# A nanobody against the strand face of an AraC family regulator

A tryptophan marks one edge of the site examined here, a set of strands and loops rich in aromatic and aliphatic side chains. The target was an AraC family transcriptional regulator from an unclassified Mesorhizobium, possibly a single domain of it, and the binder was a 119-residue nanobody. All structures and binding effects were predicted by a model, and experiments might show otherwise.

Target sequence: MAKLNIILGIAETQSKEAGMKPVMSDSFVAVETLVVTQVTQKSAVMCEETDQVWMLTALGGDVWVQFGGDPNAVVGDCLPLIAGVPYTFSASPGFTLAVISE

Starting nanobody: QVQLVESGGGLVQAGGSLRLSCAASGSISRILFNGWYRQAPGKQRELVAAIPENGLTIYADSVKGRFTISRDNAKNTVYLQMNSLKPGDTAVYYCNLILIDGYEQYSYWGQGTQVTVSS

Predicted starting complex, target first:
């Protein structure tokens, strides 16, 4: 049974020590885990700020993802995420995501 | 709209090499995912190799160490270098490009290019 772990975080431009710039702050905006089915499931999490990023991990099976304001995911015709691989994407204000499995 | 043109397919002997190219034209916005799928007769289409937005390349287990994916951002072209080809690599290879244009996610596919590996 596939699940999608969703982390909405904040992109950091500088570290607190003025050193190397990390990809994402460890202070997450939201975390959500969806049970993925053969019917499209939509996230409750929505990006609200331009400095936010998605970190997405499929668990227990590969999934297909569609970002957007009112998204609908289509098997074989949107973004594939391979199980066990964490992915990061820039987030657009007003976007949620939809997810589906085969 | 976006058009994808694949090239570089053909007939090759086992152990040989081919390099596939997929040139994208049109309005190329933010790229989420660019990669290659293949489909052999009677089988489901499978992901071969891809470059997602975060840059970590993905390879099917069956091609790891033999195939290399790369992208030339200036030419909007993704390449698949296929070495040590086996008869089991025989398939139609499809280029896939997934974009965000600010408001929508769009998926584009090429027409496919045949790769045939003879023993």
């Amino acid at each position: 049974m596939a699940k999608l772990n969703i982390i909405l975080g904040i992109a950091e431009t500088q570290s607190k020590e003025a050193g190397m710039k990390p990809v994402m702050s460890d202070s997450f905006v939201a975390v959500e885990t969806l049970v993925v089915t053969q019917v499209t499931q939509k996230s409750a999490v929505m990006c609200e700020e331009t400095d936010q990023v998605w970190m997405l991990t499929a668990l227990g099976g590969d999934v297909w993802v569609q970002f957007g304001g009112d998204p609908n995911a289509v098997v074989g015709d949107c973004l594939p995420l391979i199980a066990g691989v964490p992915y990061t994407f820039s987030a657009s204000p007003g976007f949620t995501l939809a997810v589906i499995s085969e | 709209q976006v058009q994808l043109v694949e090239s570089g397919g053909g007939l090759v002997q086992a152990g040989g090499s081919l390099r596939l190219s997929c040139a994208a034209s049109g309005s190329i916005s933010r790229i989420l995912f660019n990669g290659w799928y293949r489909q052999a007769p009677g089988k489901q289409r499978e992901l071969v190799a891809a470059i997602p937005e975060n840059g970590l390349t993905i390879y099917a287990d069956s091609v790891k160490g033999r195939f290399t994916i790369s992208r030339d951002n200036a030419k909007n072209t993704v390449y698949l270098q296929m070495n040590s080809l086996k008869p089991g690599d025989t398939a139609v290879y499809y280029c896939n490009l997934i974009l965000i244009d600010g408001y929508e996610q769009y998926s584009y596919w090429g027409q496919g290019t045949q790769v045939t590996v003879s023993s």

Residues are numbered sequentially along each chain, without an antibody numbering scheme. At the start, the nanobody's CDR1 and CDR2 lay over target L79, P80, Y87 and F89, while CDR3 ran along target V65 to F67. In the framework, Y37 rested on the target's tryptophan, W64. Each mutant was made from the running best and compared with it, and every swap was in the nanobody.

## The hydrophobic face around target L79

The first mutant combined L32P in CDR1 with I98L and G102F in CDR3. L32 had packed against target F67 and F89, I98 had lain on target C78 and L79, and G102 had grazed target F95. Predicted affinity fell sharply, and the starting design was kept. The mutant could not be placed on the target with confidence. Proline removes a backbone NH and restricts the chain, so it may have distorted CDR1, but either of the other swaps could also have been responsible.

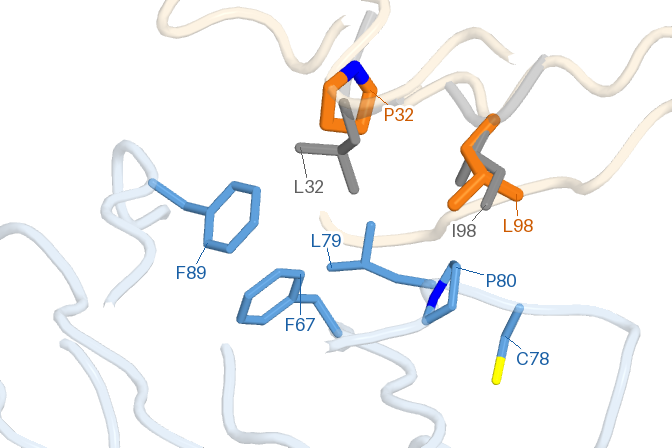
I98L and L32P overlaid on the earlier pose near target F67, L79 and F89, with old side chains gray, new ones orange and target residues blue. These views use one predicted model apiece and draw its polar contacts as dashes; the description keeps to bonds found in a majority of the models.

Next came F33M and N34L in CDR1, with I58V in CDR2. F33 had covered target L79 and P80, I58 had met target Y87, and N34 had no lasting contact. Predicted binding was improved, and this mutant became the running best. M33 kept the old partners and added Y87, V58 reached target I82 as well as Y87, and L34 stayed off the target. Elsewhere, nanobody L47 settled on I82 and N54 formed a hydrogen bond to target T88. A flexible methionine and a smaller valine may have let the surfaces fit more closely, although no swap was tested alone.

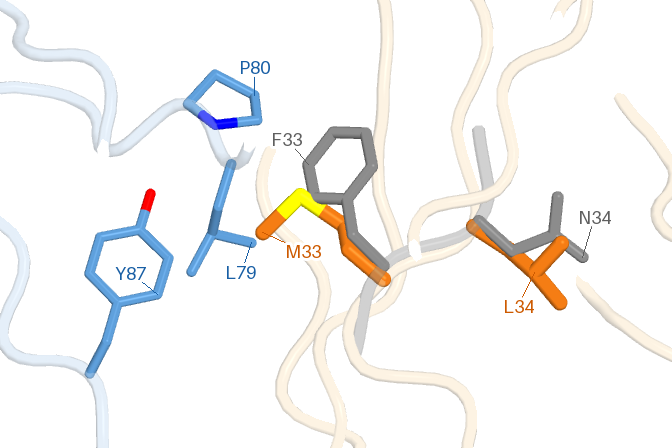
F33M and N34L, shown with target L79, P80 and Y87.

## The CDR3 loop and the CDR2 turn

Y103D replaced a CDR3 tyrosine that only brushed target G68, G69 and F95. Predicted binding was essentially unchanged, and the swap was not retained. The aspartate remained in faint contact with F95, which suggested that the ring had contributed little in this design.

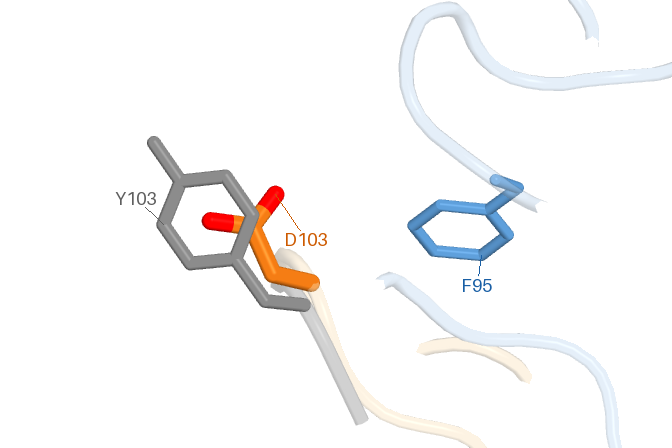
Y103D beside target F95.

In CDR2, E53 packed on target F89 and hydrogen-bonded to the backbone of target S90. With E53L, predicted affinity fell, and the mutant was set aside. The leucine found no steady partner, and the bond between nanobody N54 and target T88 disappeared, although nanobody R30 gained one to target S92. Leucine cannot hydrogen-bond through its side chain, so the loss of a polar anchor probably loosened the turn.

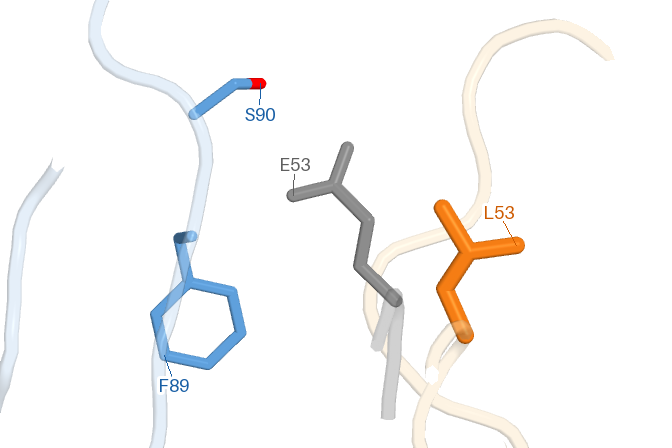
E53L with target F89 and S90.

E53K was then combined with G102H and Q105L. Besides the glutamate's hold on target F89 and S90, these swaps affected G102, at the fringe of target F95, and Q105, which hydrogen-bonded to target Q66 and to the backbone of V65 and F67. Predicted binding was greatly reduced, leaving the running best in place. No reliable complex emerged. Reversing the charge at 53 and removing the amide at 105 could each have broken a polar attachment, but their effects could not be separated from one another or from that of G102H.

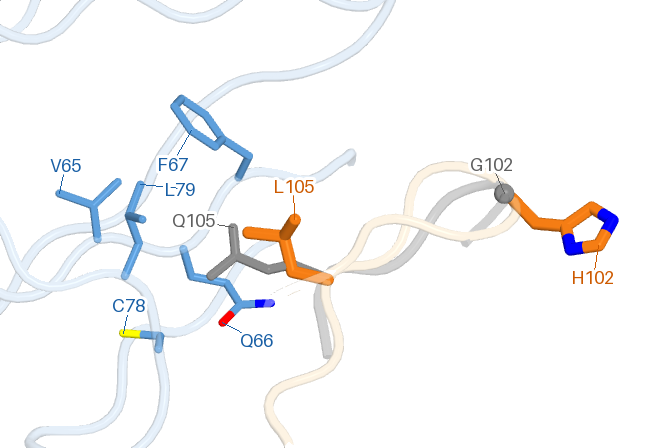
Q105L and G102H overlaid on the earlier pose, with target V65, Q66, F67, C78 and L79.

D101S altered a CDR3 residue with no persistent target contact. It made no appreciable difference to predicted affinity and was not carried forward. Serine likewise stayed clear of the target, so the charge here seemed unimportant to the interface.

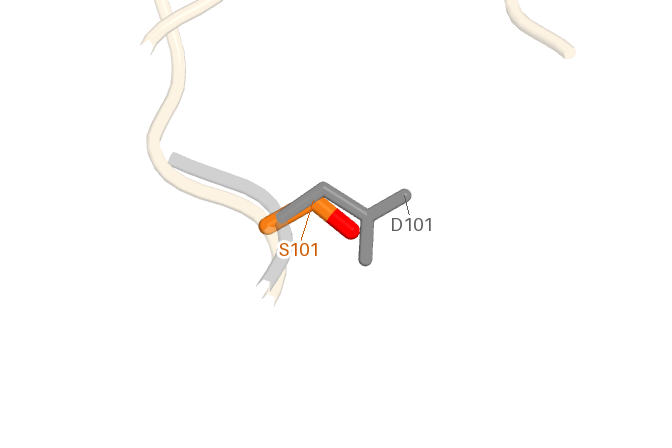
D101S, with no target residue close enough to be drawn.

The following mutant paired N54G in CDR2 with L99Q in CDR3. N54 had been hydrogen-bonded to target T88, whereas L99 had no regular partner. Predicted affinity rose, and both swaps entered the running best. G54 now bonded to T88 backbone to backbone, and Q99 stayed out of contact. Nanobody R30 also gained a hydrogen bond to target S92, E53 gained one to S90, and L32 reached L79, while S107 drew back from target D77. Glycine may have let the turn approach the target strand more closely, though a contribution from L99Q could not be excluded.

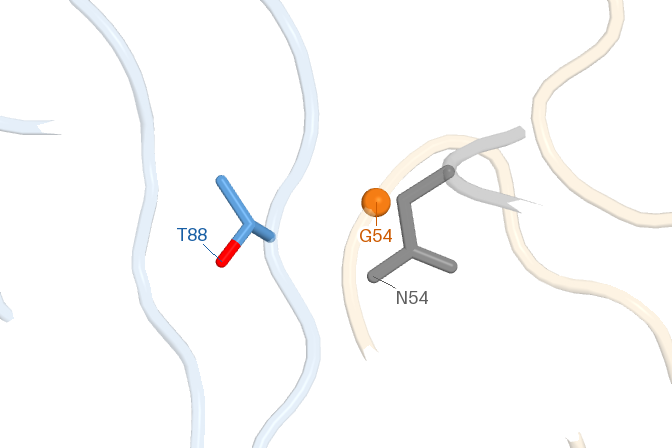
N54G next to target T88.

G54S, G55N and Y103P were introduced together. G54 carried the backbone bond to target T88, G55 skimmed target P86 and T88, and Y103 by now packed on target F95. Predicted binding stayed about level, so the running best stood. S54 and P103 only grazed T88 and F95, respectively, and N55 had no steady contact. Apparently those interactions were dispensable, unless the swaps offset one another.

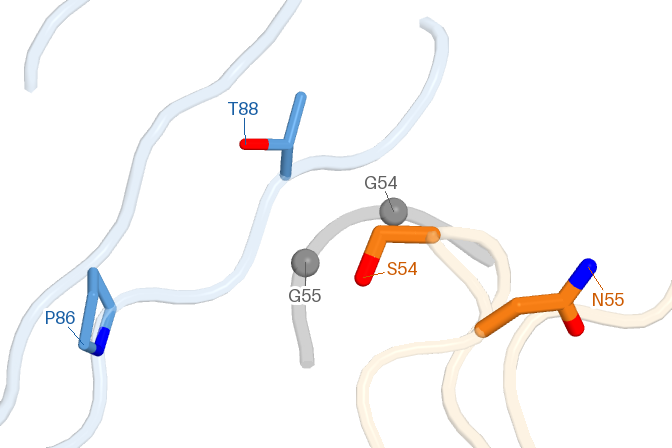
G54S and G55N near target P86 and T88.

## CDR1 and CDR3 at target F67, L79 and F95

One mutant carried L32Y, G55A and S107G. L32 sat among target F67, L79 and F89, while G55 lightly touched target P86 and T88 and S107 lightly touched target D77. A large fall in predicted affinity followed, and none of the swaps was kept. The model found no convincing pose. Since L32 was the most engaged of the replaced residues, crowding by tyrosine was a plausible, though unproven, cause.

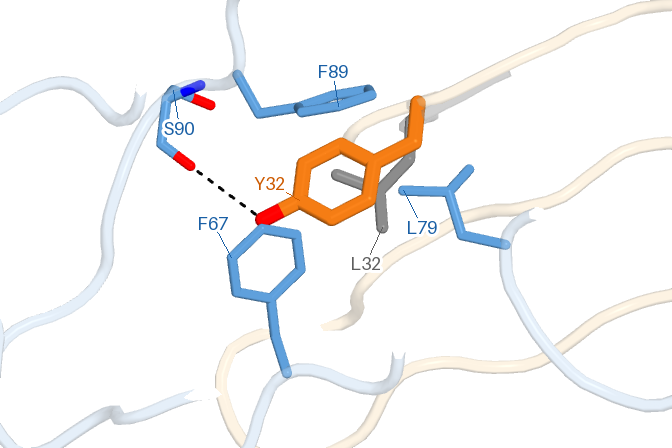
L32Y among target F67, L79, F89 and S90.

L32Y and G55A were also tried with R30H, which replaced a CDR1 arginine that lay against target S90 and hydrogen-bonded to S90 and S92. Predicted binding was again much reduced, and the mutant was dropped. Its placement on the target was uncertain. Histidine may have been too short to reach the serines, but the swaps shared with the previous mutant could have sufficed.

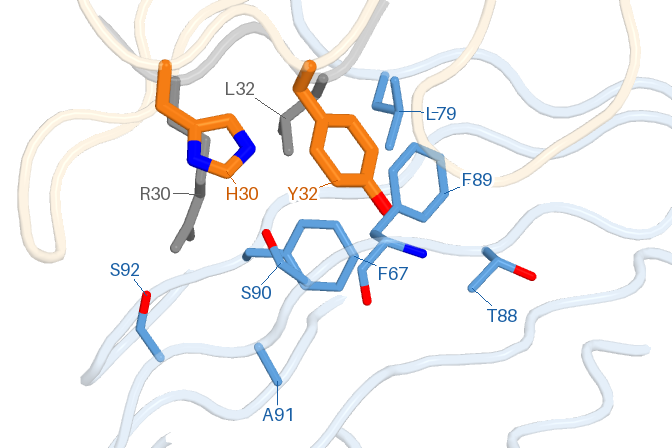
L32Y and R30H overlaid on the earlier pose, with target F67, L79, F89, S90 and S92.

Y103D was revisited in the design containing G54 and Q99, where the tyrosine packed on target F95. This time predicted affinity rose, and the swap joined the running best. The aspartate only brushed F95, and no new contact explained the gain. The same swap had been neutral earlier, so its effect appeared to depend on the surrounding sequence or on variation between predictions.

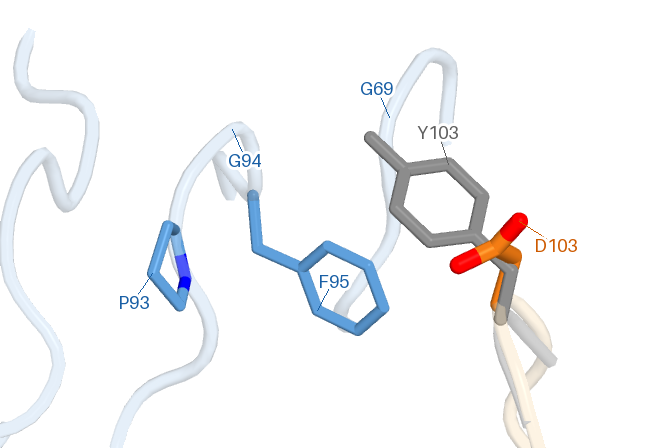
Y103D with target G69, P93, G94 and F95.

I98K put a charged side chain in place of the CDR3 isoleucine that rested on target L79. Predicted affinity dropped steeply, and isoleucine was retained. No dependable binding mode was obtained. Burying an ammonium group against a hydrocarbon surface is costly, which probably accounted for the result.

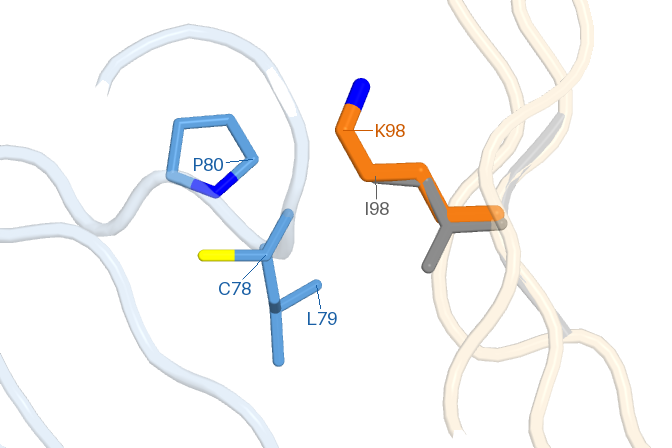
I98K overlaid on the earlier pose beside target C78, L79 and P80.

## CDR2 along target Y87 to S90

E53Y replaced the glutamate that packed on target F89 and S90 and hydrogen-bonded to both the backbone and side chain of S90. Predicted binding was strongly reduced, and the swap was discarded. The tyrosine made only glancing contact with target T88. Nanobody G54 lost its backbone bond to T88 and R30 its packing on S90, although R30 gained a bond to the S90 backbone and S107 returned to target D77. As with leucine, the likely problem was that the new side chain could not reproduce the glutamate's polar grip.

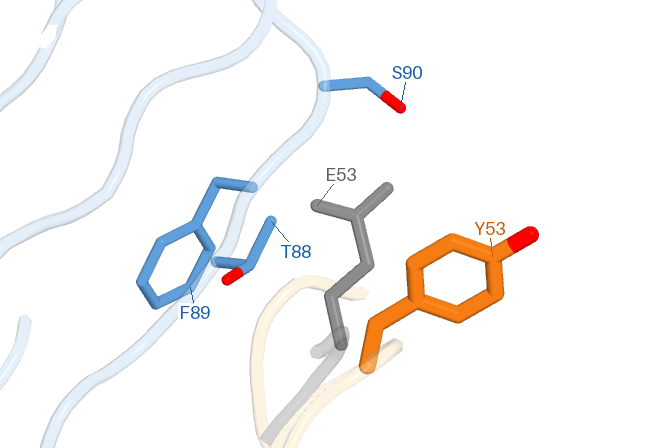
E53Y with target T88, F89 and S90.

At the neighbouring position, G54K added a long side chain to the residue whose backbone bonded to target T88. The result was a marked fall in predicted affinity, and glycine stayed. The lysine packed on target T88 and S90, but the backbone bond was gone, and nanobody R30 shifted its bond from the side chain of S90 to the backbone. The serine mutant had lost the T88 bond without an evident penalty, so lysine's length or charge was the more likely cause.

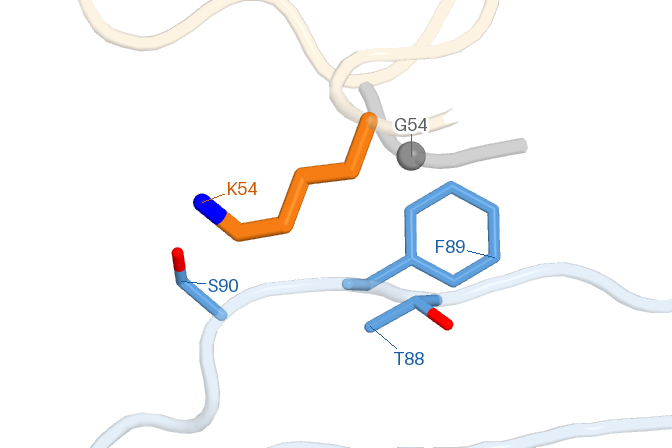
G54K alongside target T88, F89 and S90.

P52Y exchanged a CDR2 proline that packed only on target Y87. Predicted binding was improved, making this mutant the running best. The tyrosine spanned target L79, Y87 and F89 and hydrogen-bonded to the backbone of P80. Around it, nanobody M33 gave up Y87, L47 moved from I82 to P80, Y37 packed on W64 again, and R30 bonded to the backbone of S90 instead of its side chain. The ring probably filled hydrophobic space that proline had left open, with its hydroxyl satisfying a backbone group.

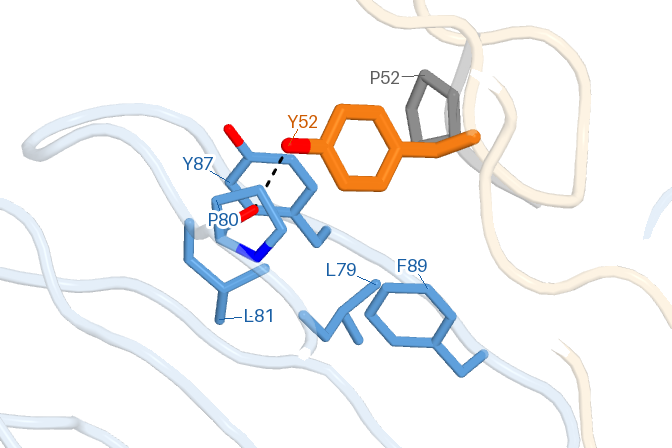
P52Y among target L79, P80, L81, Y87 and F89.

## The loops facing the target's phenylalanines

L32W enlarged the CDR1 side chain lying among target F67, L79 and F89. Predicted affinity fell a long way, and leucine was kept. Tryptophan still met both phenylalanines but lost L79. Nanobody R30 also lost its hold on target S90, and E53 its packing on F89, suggesting that the bulky ring had pushed neighbouring residues off the surface.

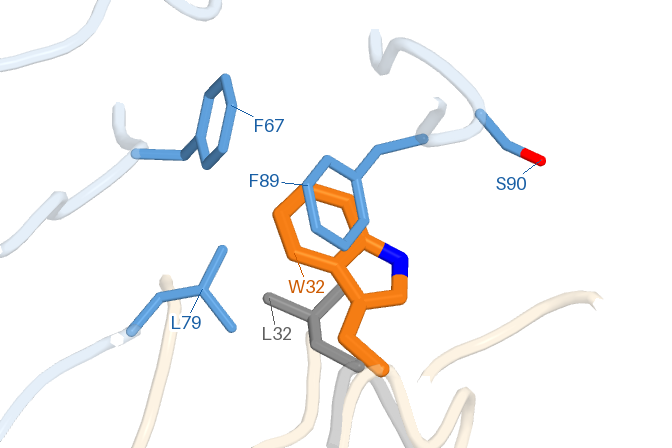
L32W with target F67, L79, F89 and S90.

G102T added a small branched side chain to the CDR3 glycine that just reached target F95. Predicted binding was effectively unchanged, and the running best remained as it was. Threonine made no steady contact, consistent with a position at the margin of the interface.

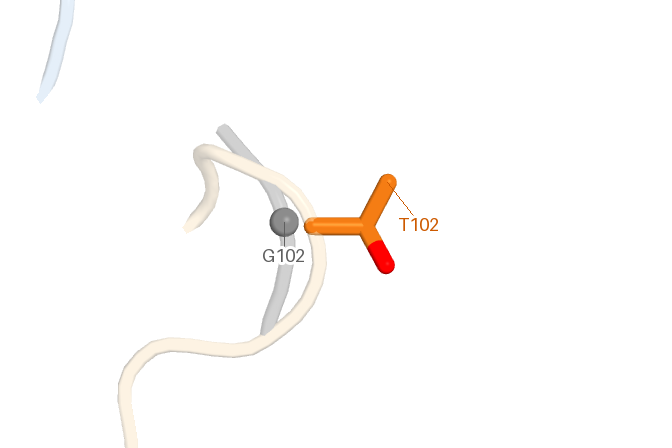
G102T, with no target residue near enough to appear.

L32Y was tested alone, again replacing the leucine in contact with target F67, L79 and F89. Predicted binding was severely reduced, and the swap was rejected. No confident complex was found. Tyrosine was therefore sufficient to cause the loss in this design, and it may have done so in the earlier combinations. As with tryptophan, the space seemed too tight for an aromatic ring.

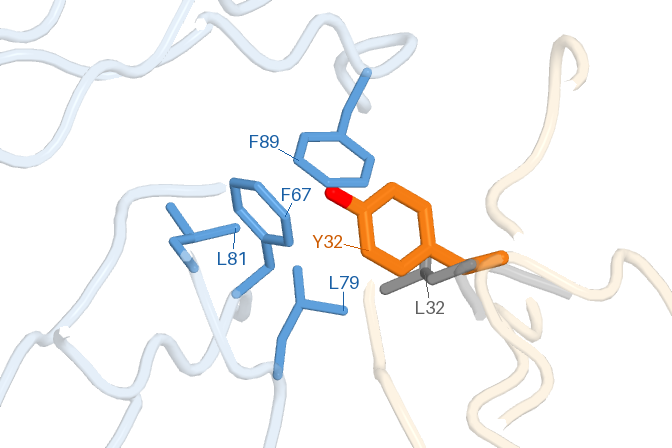
L32Y overlaid on the earlier pose, with target F67, L79, L81 and F89.

## The interface as a whole

The best design overall carried F33M, N34L, P52Y, N54G, I58V, L99Q and Y103D. Its predicted binding was far better than that of the starting nanobody, and its interface was modelled with confidence.

Final nanobody: QVQLVESGGGLVQAGGSLRLSCAASGSISRILMLGWYRQAPGKQRELVAAIYEGGLTVYADSVKGRFTISRDNAKNTVYLQMNSLKPGDTAVYYCNLIQIDGDEQYSYWGQGTQVTVSS

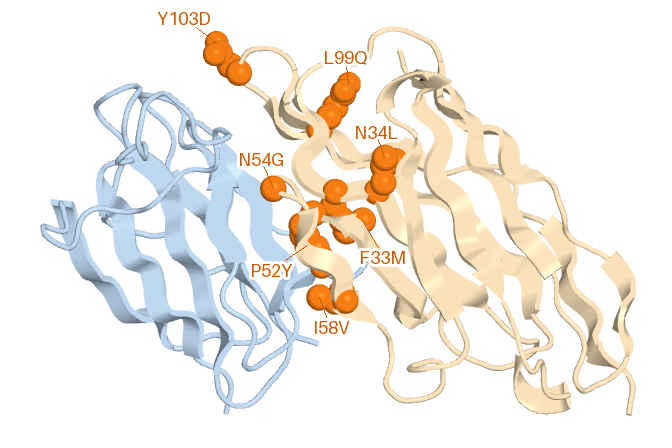
The final complex, with the target pale blue, the nanobody pale orange and side chains that differ from the start as orange spheres.

The predictions favored a well-fitted hydrophobic cover over target F67, L79, P80, Y87 and F89. On the nanobody, this meant leucine at 32, isoleucine at 98 and tyrosine at 52, supported by M33 and V58. At the rim, they favored glutamate at 53 for target S90 and a small residue, preferably glycine, at 54. Nanobody R30 at target S90 and S92, and Q105 along target V65 to F67, supplied further hydrogen bonds, though neither was changed alone. Nanobody Y37 on target W64, R45 on G76 and W109 on D77 completed the interface but were never varied.

Positions 101 to 103 tolerated small polar swaps, with aspartate preferred at 103 in the later design. The changes to avoid, according to the predictions, were aromatic rings at 32, lysine at 54 or 98, and leucine or tyrosine in place of the glutamate at 53.